The target was an HTH hxlR-type domain-containing protein from bacteria.

Target sequence: MEEKKSKKVSVKFMVEDIIGCKWSISILDLLNHGICRPGAMRREIDGLTTKVLNERLKKLLRYKIVIKHEYDEVPPRVEYKFTEFGTKFLRIVNEIQALQLEINPKEE

Starting minibinder sequence: GNNKDGALMLEKEDDKYYAVLMYDDEEKYIDLIEFKISKKKFEKLKKLVEKKGKIVYSEDGKEIYYLELDEDEVLKIYKEIVQ

Co-folded model of the target and the binder:
Amino acid sequence: MEEKKSKKVSVKFMVEDIIGCKWSISILDLLNHGICRPGAMRREIDGLTTKVLNERLKKLLRYKIVIKHEYDEVPPRVEYKFTEFGTKFLRIVNEIQALQLEINPKEE
Amino acid sequence: GNNKDGALMLEKEDDKYYAVLMYDDEEKYIDLIEFKISKKKFEKLKKLVEKKGKIVYSEDGKEIYYLELDEDEVLKIYKEIVQ
């Protein structure tokens, strides 16, 4: 078994996949500003459900953009943090988002 | 469920079974933790969701058994999962 997935995943596909999903950019922005707990993310984004948040975070984990740190508490506390790749990815996404907002005003 | 700040989600992928728990309490909470669980434990929890919850679908069309929980219910299920 390989140490990581052997699937071929392009950065272009990652960008398209992430930007096309509601709340993904918002979640990345929250992480960038130090809001790293899922519960806090949900509270910050009106309309975000636990199901959608889980799907967005799982995707970011799968792409190695973030890692999850579980603290040994009861009930457990979880924090998400950018990987080194994730911080580089965020810079690309931020530039694309800036261009998108220039052409298409704030999304609903 | 206005006092139900938590959730249980059950997912199956191929031959693997997962439970996801979340509880949203500012001071202490279960922060969206995924557990790989046995088929037996999955089927037991699935019956609970079928009784009190609903089926929702992921973006790629997979069934997710979804149940809203209060804090006591989340903790009870958490303890059952880790045992």

All structures and binding effects described here were computed, and none was measured.

## Variant 1

The starting design served as the first template and received D24W/K28W/D31M/Y78M. Binder D24 and D31 had formed salt bridges with target R43 and R37, respectively, while K28 grazed target P75 and Y78 rested on target P76. The variant ranked worse and was discarded. It could not be placed reliably on the target, perhaps because the arginines had lost acidic partners.

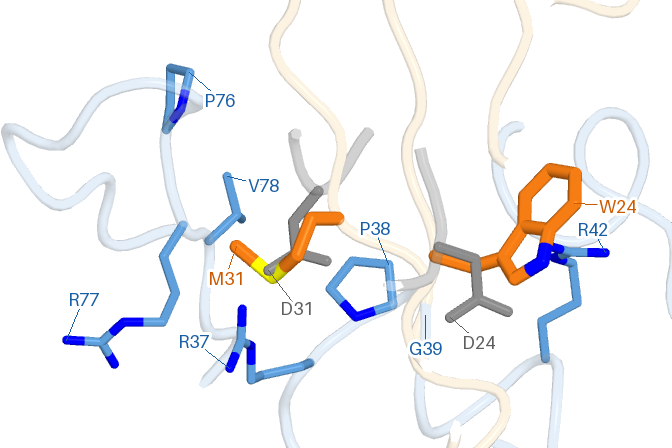
D31M and D24W, overlaid on the template's pose near target R37, G39 and V78, with old side chains gray, new ones orange and target residues blue. Each close-up shows one of several predicted models, with close polar atoms joined by dashes; only those that persist from model to model count as bonds in the text.

## Variant 2

E26F/E59Q/I64V/Y78K altered binder residues that had paired with target R43 (E26) and R56 (E59) or touched target K51 (I64) and P76 (Y78). The set was predicted to destabilize the complex. No dependable binding mode emerged. Removing acids that faced basic residues was a plausible cause, although no mutation was isolated.

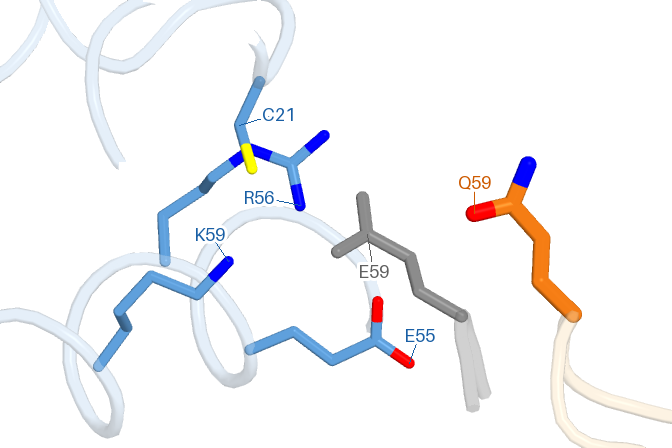
E59Q beside target E55, R56 and K59.

## Variant 3

Before E27D/V56L/S58G, binder E27 had no lasting contact, V56 lay against target K51, and S58 brushed target K51 and E55. The ranking was essentially unchanged, so the template was retained. L56 and G58 made the same contacts as their predecessors, and binder Y78 now reached target V74.

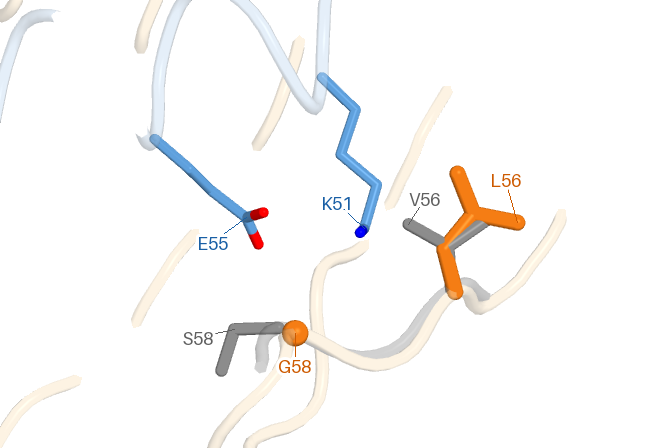
V56L and S58G near target K51 and E55.

## Variant 4

Next came D24N/Y29F/L32H/Y57Q. Binder D24 had paired with target R43, Y29 leaned on target R37, and L32 nestled among target P38, L53 and N54. The binder's Y57 backbone hydrogen-bonded to target K51. This combination ranked worse and gave no reliable pose. A polar histidine may have suited the leucine site poorly, and neutralizing D24 may also have contributed.

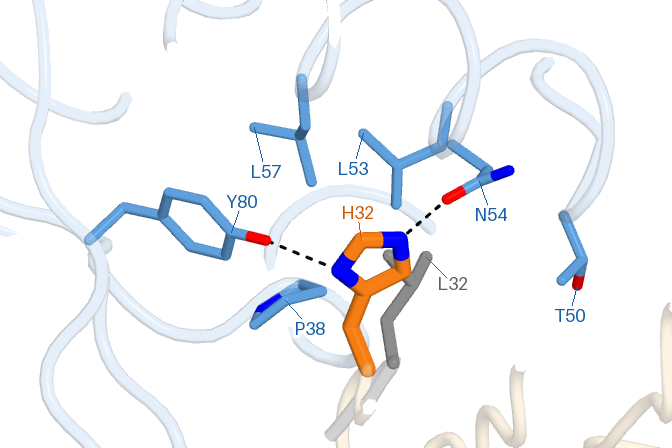
L32H among target P38, L53 and N54.

## Variant 5

Y29E alone replaced the ring on the binder's third strand that lay against target R37. It was predicted to destabilize the complex, and the binder's placement became uncertain. Although glutamate complements arginine in charge, the result suggested that the broad aromatic surface was worth more here.

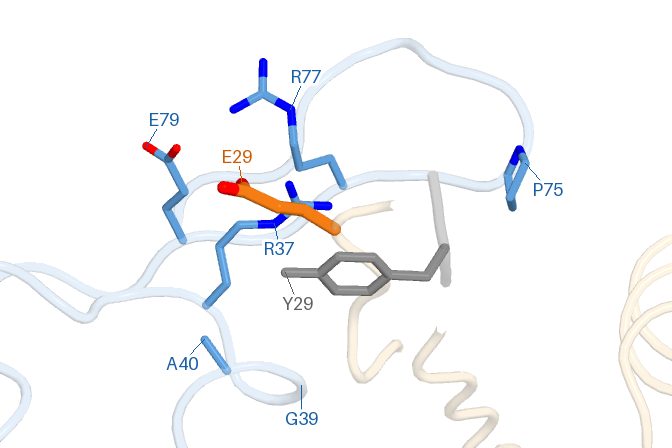
Y29E, superimposed on the template's pose, near target R37, P75 and R77.

## Variant 6

M9L/M22Y/L75F changed three hydrophobic binder residues. M9, on the first strand, had touched target T50, K51 and N54. M22, on the second, met target P38, R42 and T50, and L75, on the second helix, met target P75. The variant ranked better and became the template.

L9 kept contact with target K51, Y22 lay against target G39, R42 and T50, and F75 stayed on target P75. Binder E59 gained a salt bridge to target K59, while the binder's D5 backbone lost its hydrogen bond to target R42. Aromatic rings often fit well against glycine and proline, and replacing flexible methionines may have helped, but the individual contributions were unresolved.

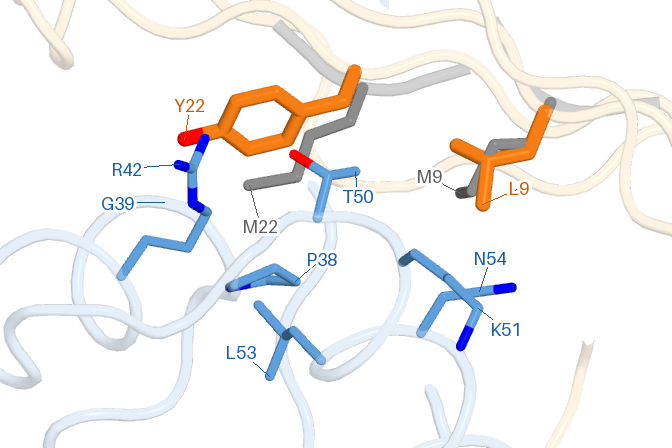
M22Y and M9L with target G39, R42, T50 and K51.

## Variant 7

E59L removed a binder loop carboxylate that bridged to target R56 and K59 while lying near the like-charged target E55. The mutation ranked worse, leaving no trustworthy pose. Attraction to the basic residues had probably outweighed repulsion from the acidic one.

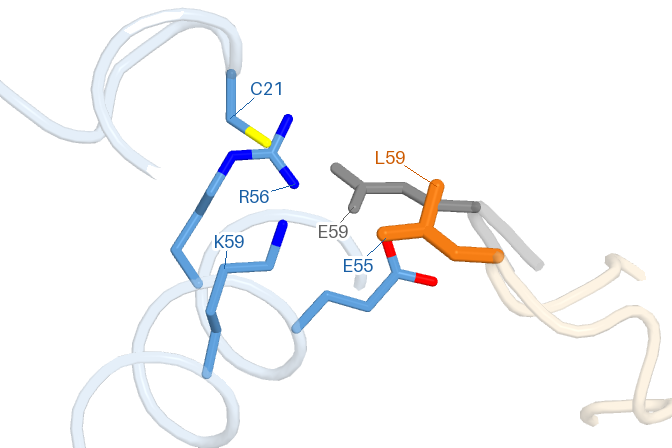
E59L facing target E55, R56 and K59.

## Variant 8

In D31K/V56T/Y78F, lysine replaced the binder aspartate that paired with target R37 and touched target P38, G39 and V78. Binder V56 had contacted target K51, and Y78 target P75 and P76. Strong destabilization was predicted, and no clear docking geometry was found. Placing a positive charge beside an arginine was the likeliest cause, though the other mutations could not be excluded.

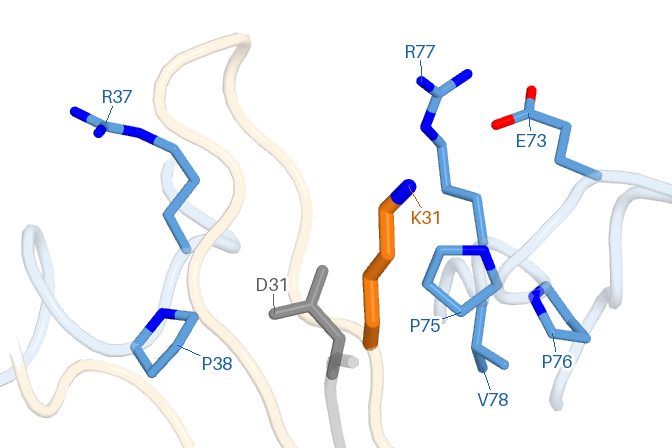
D31K near target R37, P38 and V78.

## Variant 9

Y29R/I30A/E59Q/Y78V replaced the binder's ring at target R37, its acid at target R56 and K59, and the I30 and Y78 side chains at the target's P75–P76 loop. The variant ranked below the template. R29 shifted to target P75, while A30 lay along target P76 to V78 and formed a backbone hydrogen bond with that proline. Q59 made only glancing contacts, and V78 no persistent ones. The gains apparently failed to repay the lost salt bridges and aromatic packing.

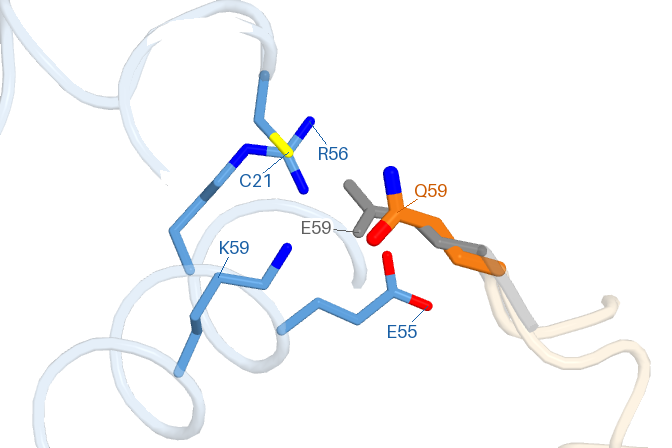
E59Q with target C21, E55, R56 and K59.

## Variant 10

L9E/E11S/I33L/Y57N spanned three binder strands. L9 had touched target K51, E11 bonded to target N54 and K58, I33 rested on target P76 and V78, and the Y57 backbone bonded to target K51. Together the mutations were predicted to destabilize the complex. Without a reliable pose, the loss of the E11 salt bridge and of hydrophobic packing remained only possible explanations.

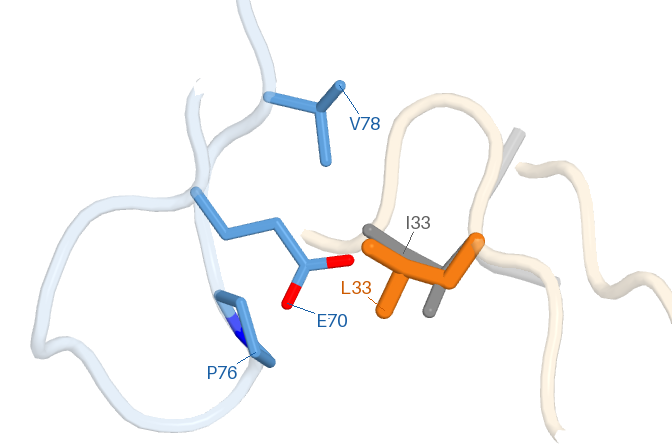
I33L beside target E70, P76 and V78.

## Variant 11

D60Y changed a binder loop residue that had made no consistent contact with the target. It ranked far better and was carried forward in the template.

Y60 only skimmed target D17 and K59. Elsewhere, binder L9 reached target N54, and Y29 gained a hydrogen bond to target E73 and contact with target R77. Removing a negative charge near target D17 may have let the binder settle more favorably, but the tyrosine's own light contacts did not explain so large a gain.

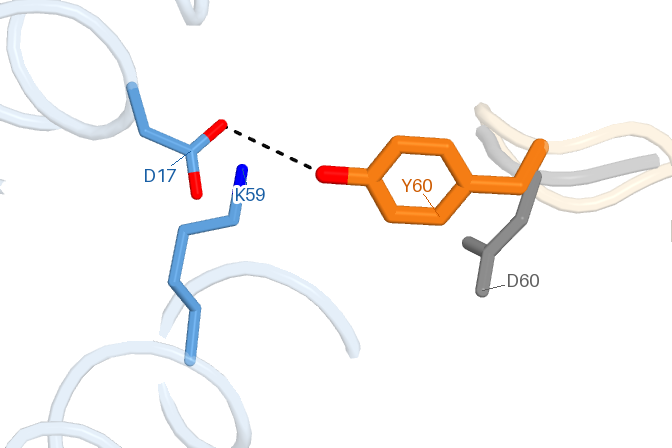
D60Y near target D17 and K59.

## Variant 12

E27D/V56L/Y57E involved binder E27, which lacked a regular partner, and V56 and Y57, which met target K51 through packing and a backbone hydrogen bond, respectively. The variant ranked far worse. Those contacts survived, but binder L9 lost target N54, E26 lost target R43, and Y29 lost its bond to target E73, despite added packing at target P76 and V78. Because E27D and V56L had been tolerated in variant 3, suspicion fell on Y57E, although the backgrounds differed.

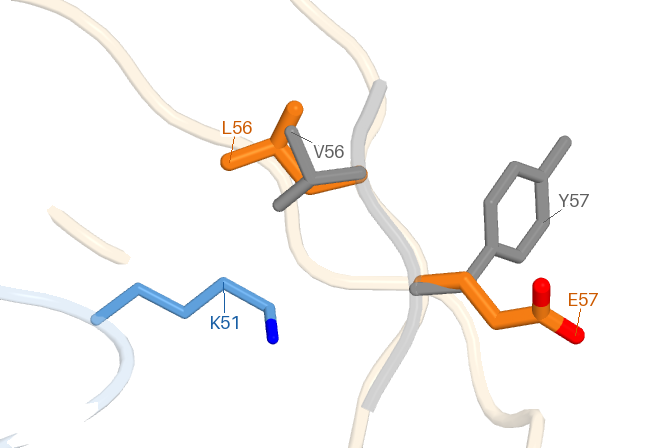
Y57E and V56L beside target K51.

## Variant 13

Y22V/D24Q/L32R/E59D followed. Binder Y22 had covered target G39, R42 and T50, and D24 paired with target R37 and R43. L32 sat against target P38, L53 and N54, and E59 paired with target K59. The set was predicted to destabilize the complex greatly, and no pose could be trusted. As in variant 4, a polar replacement for L32 coincided with loss of the D24 charge, so either or both may have mattered.

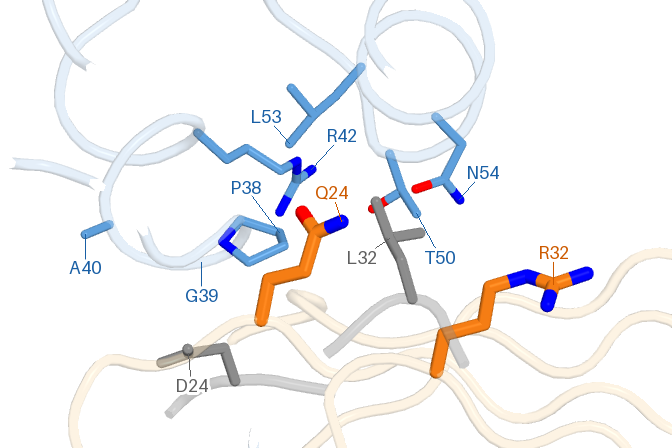
L32R and D24Q near target P38, G39, L53 and N54.

## Variant 14

I33V/I55V/K62N/I64V shortened four binder side chains. I33 had touched target P76 and I64 target K51, whereas I55 and K62 had no sustained contact. The result ranked far worse. V33 still reached its proline, but V64 fell short of its lysine. Binder Y29 and D31 lost hydrogen bonds to target E73 and V78, respectively, although other contacts formed. The smaller side chains may have altered how the sheet sat on the target.

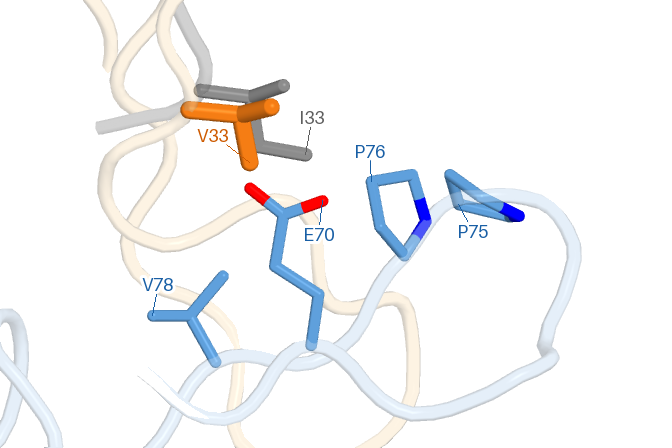
I33V with target P75, P76 and V78.

## Variant 15

Of the binder residues changed in N3P/A7T/E27D/E34R, A7 had touched target T50 and E34 had formed a salt bridge with target K58. N3 and E27 had no stable partners. The combination was predicted to stabilize the complex and became the template.

T7 kept its packing and added a hydrogen bond to target T50. R34 brought a like charge near target K58, but binder E13 now paired with that lysine, and E11 bonded to target N54. The new hydroxyl may have helped while neighboring acids offset the charge reversal, though neither effect was tested separately.

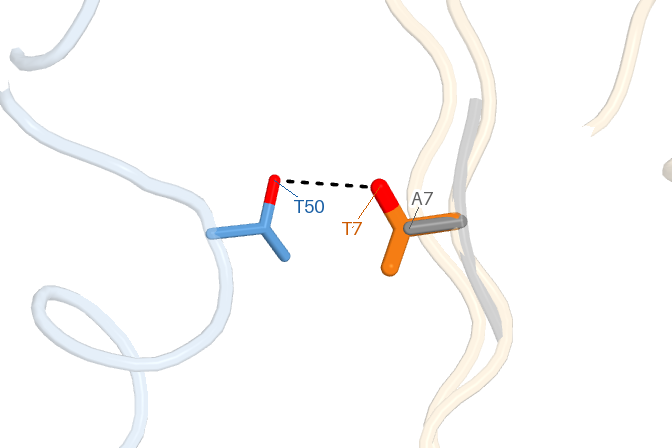
A7T next to target T50.

## Variant 16

Y29E was tested again, now with the binder tyrosine lying against target R37 and R77 and hydrogen-bonded to target E73. It ranked far worse. E29 did form salt bridges with target R37 and R43, but the tyrosine's interactions disappeared. Among other shifts, binder Y22 lost target P38 and D31 lost its bond to the target V78 backbone. As in variant 5, a complementary charge seemed a poor substitute for the ring.

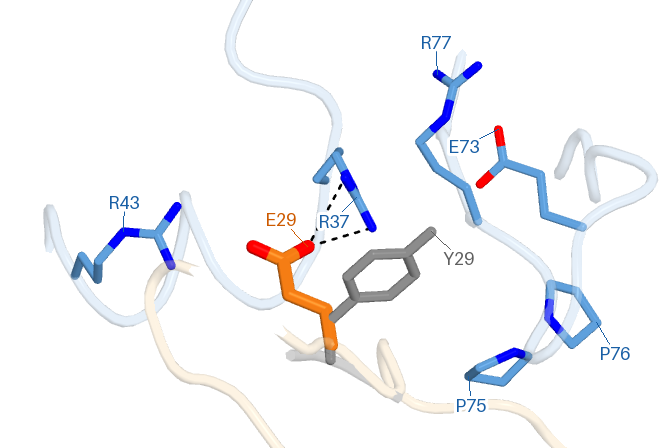
Y29E among target R37, R43, E73 and R77.

## Variant 17

S58G removed a side chain on the binder's fourth strand that lightly touched target K51 and E55. A large destabilization was predicted. G58 kept those faint contacts, but the binder's E59 backbone lost its hydrogen bond to target E55, and Y22 lost target P38. Glycine may have loosened the strand and adjoining loop. Since it had been tolerated in variant 3, any such cost apparently depended on the surrounding sequence.

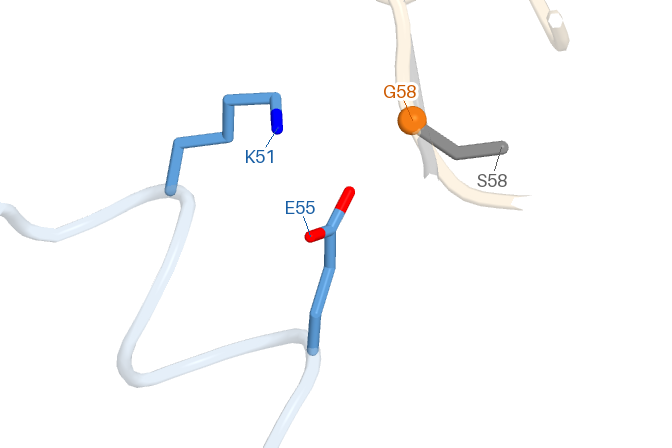
S58G near target K51 and E55.

## The final design

Variant 15 was the best design and ranked far better than the start. It carried N3P/A7T/M9L/M22Y/E27D/E34R/D60Y/L75F, and its interface was predicted with confidence.

Final sequence: GNPKDGTLLLEKEDDKYYAVLYYDDEDKYIDLIRFKISKKKFEKLKKLVEKKGKIVYSEYGKEIYYLELDEDEVFKIYKEIVQ

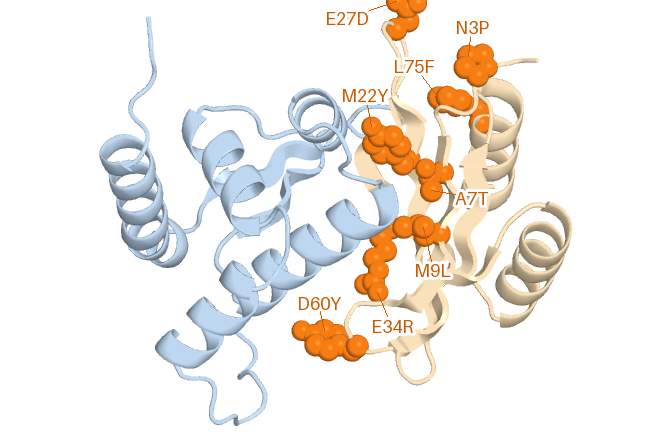
The final complex, with the target pale blue, the binder pale orange and side chains that differ from the start shown as orange spheres.

The predictions favored a binder that met this target's basic residues with well-placed acids: D24 at target R43, D31 at target R37, E11 and E13 at target K58, and E59 at target R56 and K59. Hydrophobic side chains filled out the interface, with L32 against target P38 and L53, and L9, V56 and I64 around target K51. Binder I30, I33, F75 and Y78 covered the target's P75–P76 loop.

Single mutations supported tyrosine over an acid at binder positions 29 and 60, glutamate over leucine at 59, and serine over glycine at 58 in the final background. Support for binder T7 and Y22 beside target T50, and for Y57 beside target K51, came only from combined mutations.

The predictions disfavored combinations that removed the charge at binder positions 24 or 31, made position 32 polar, or trimmed several of the sheet's isoleucines. They also argued against adding acids simply because an arginine was near, since at position 29 a ring that could both pack and hydrogen-bond outranked new salt bridges.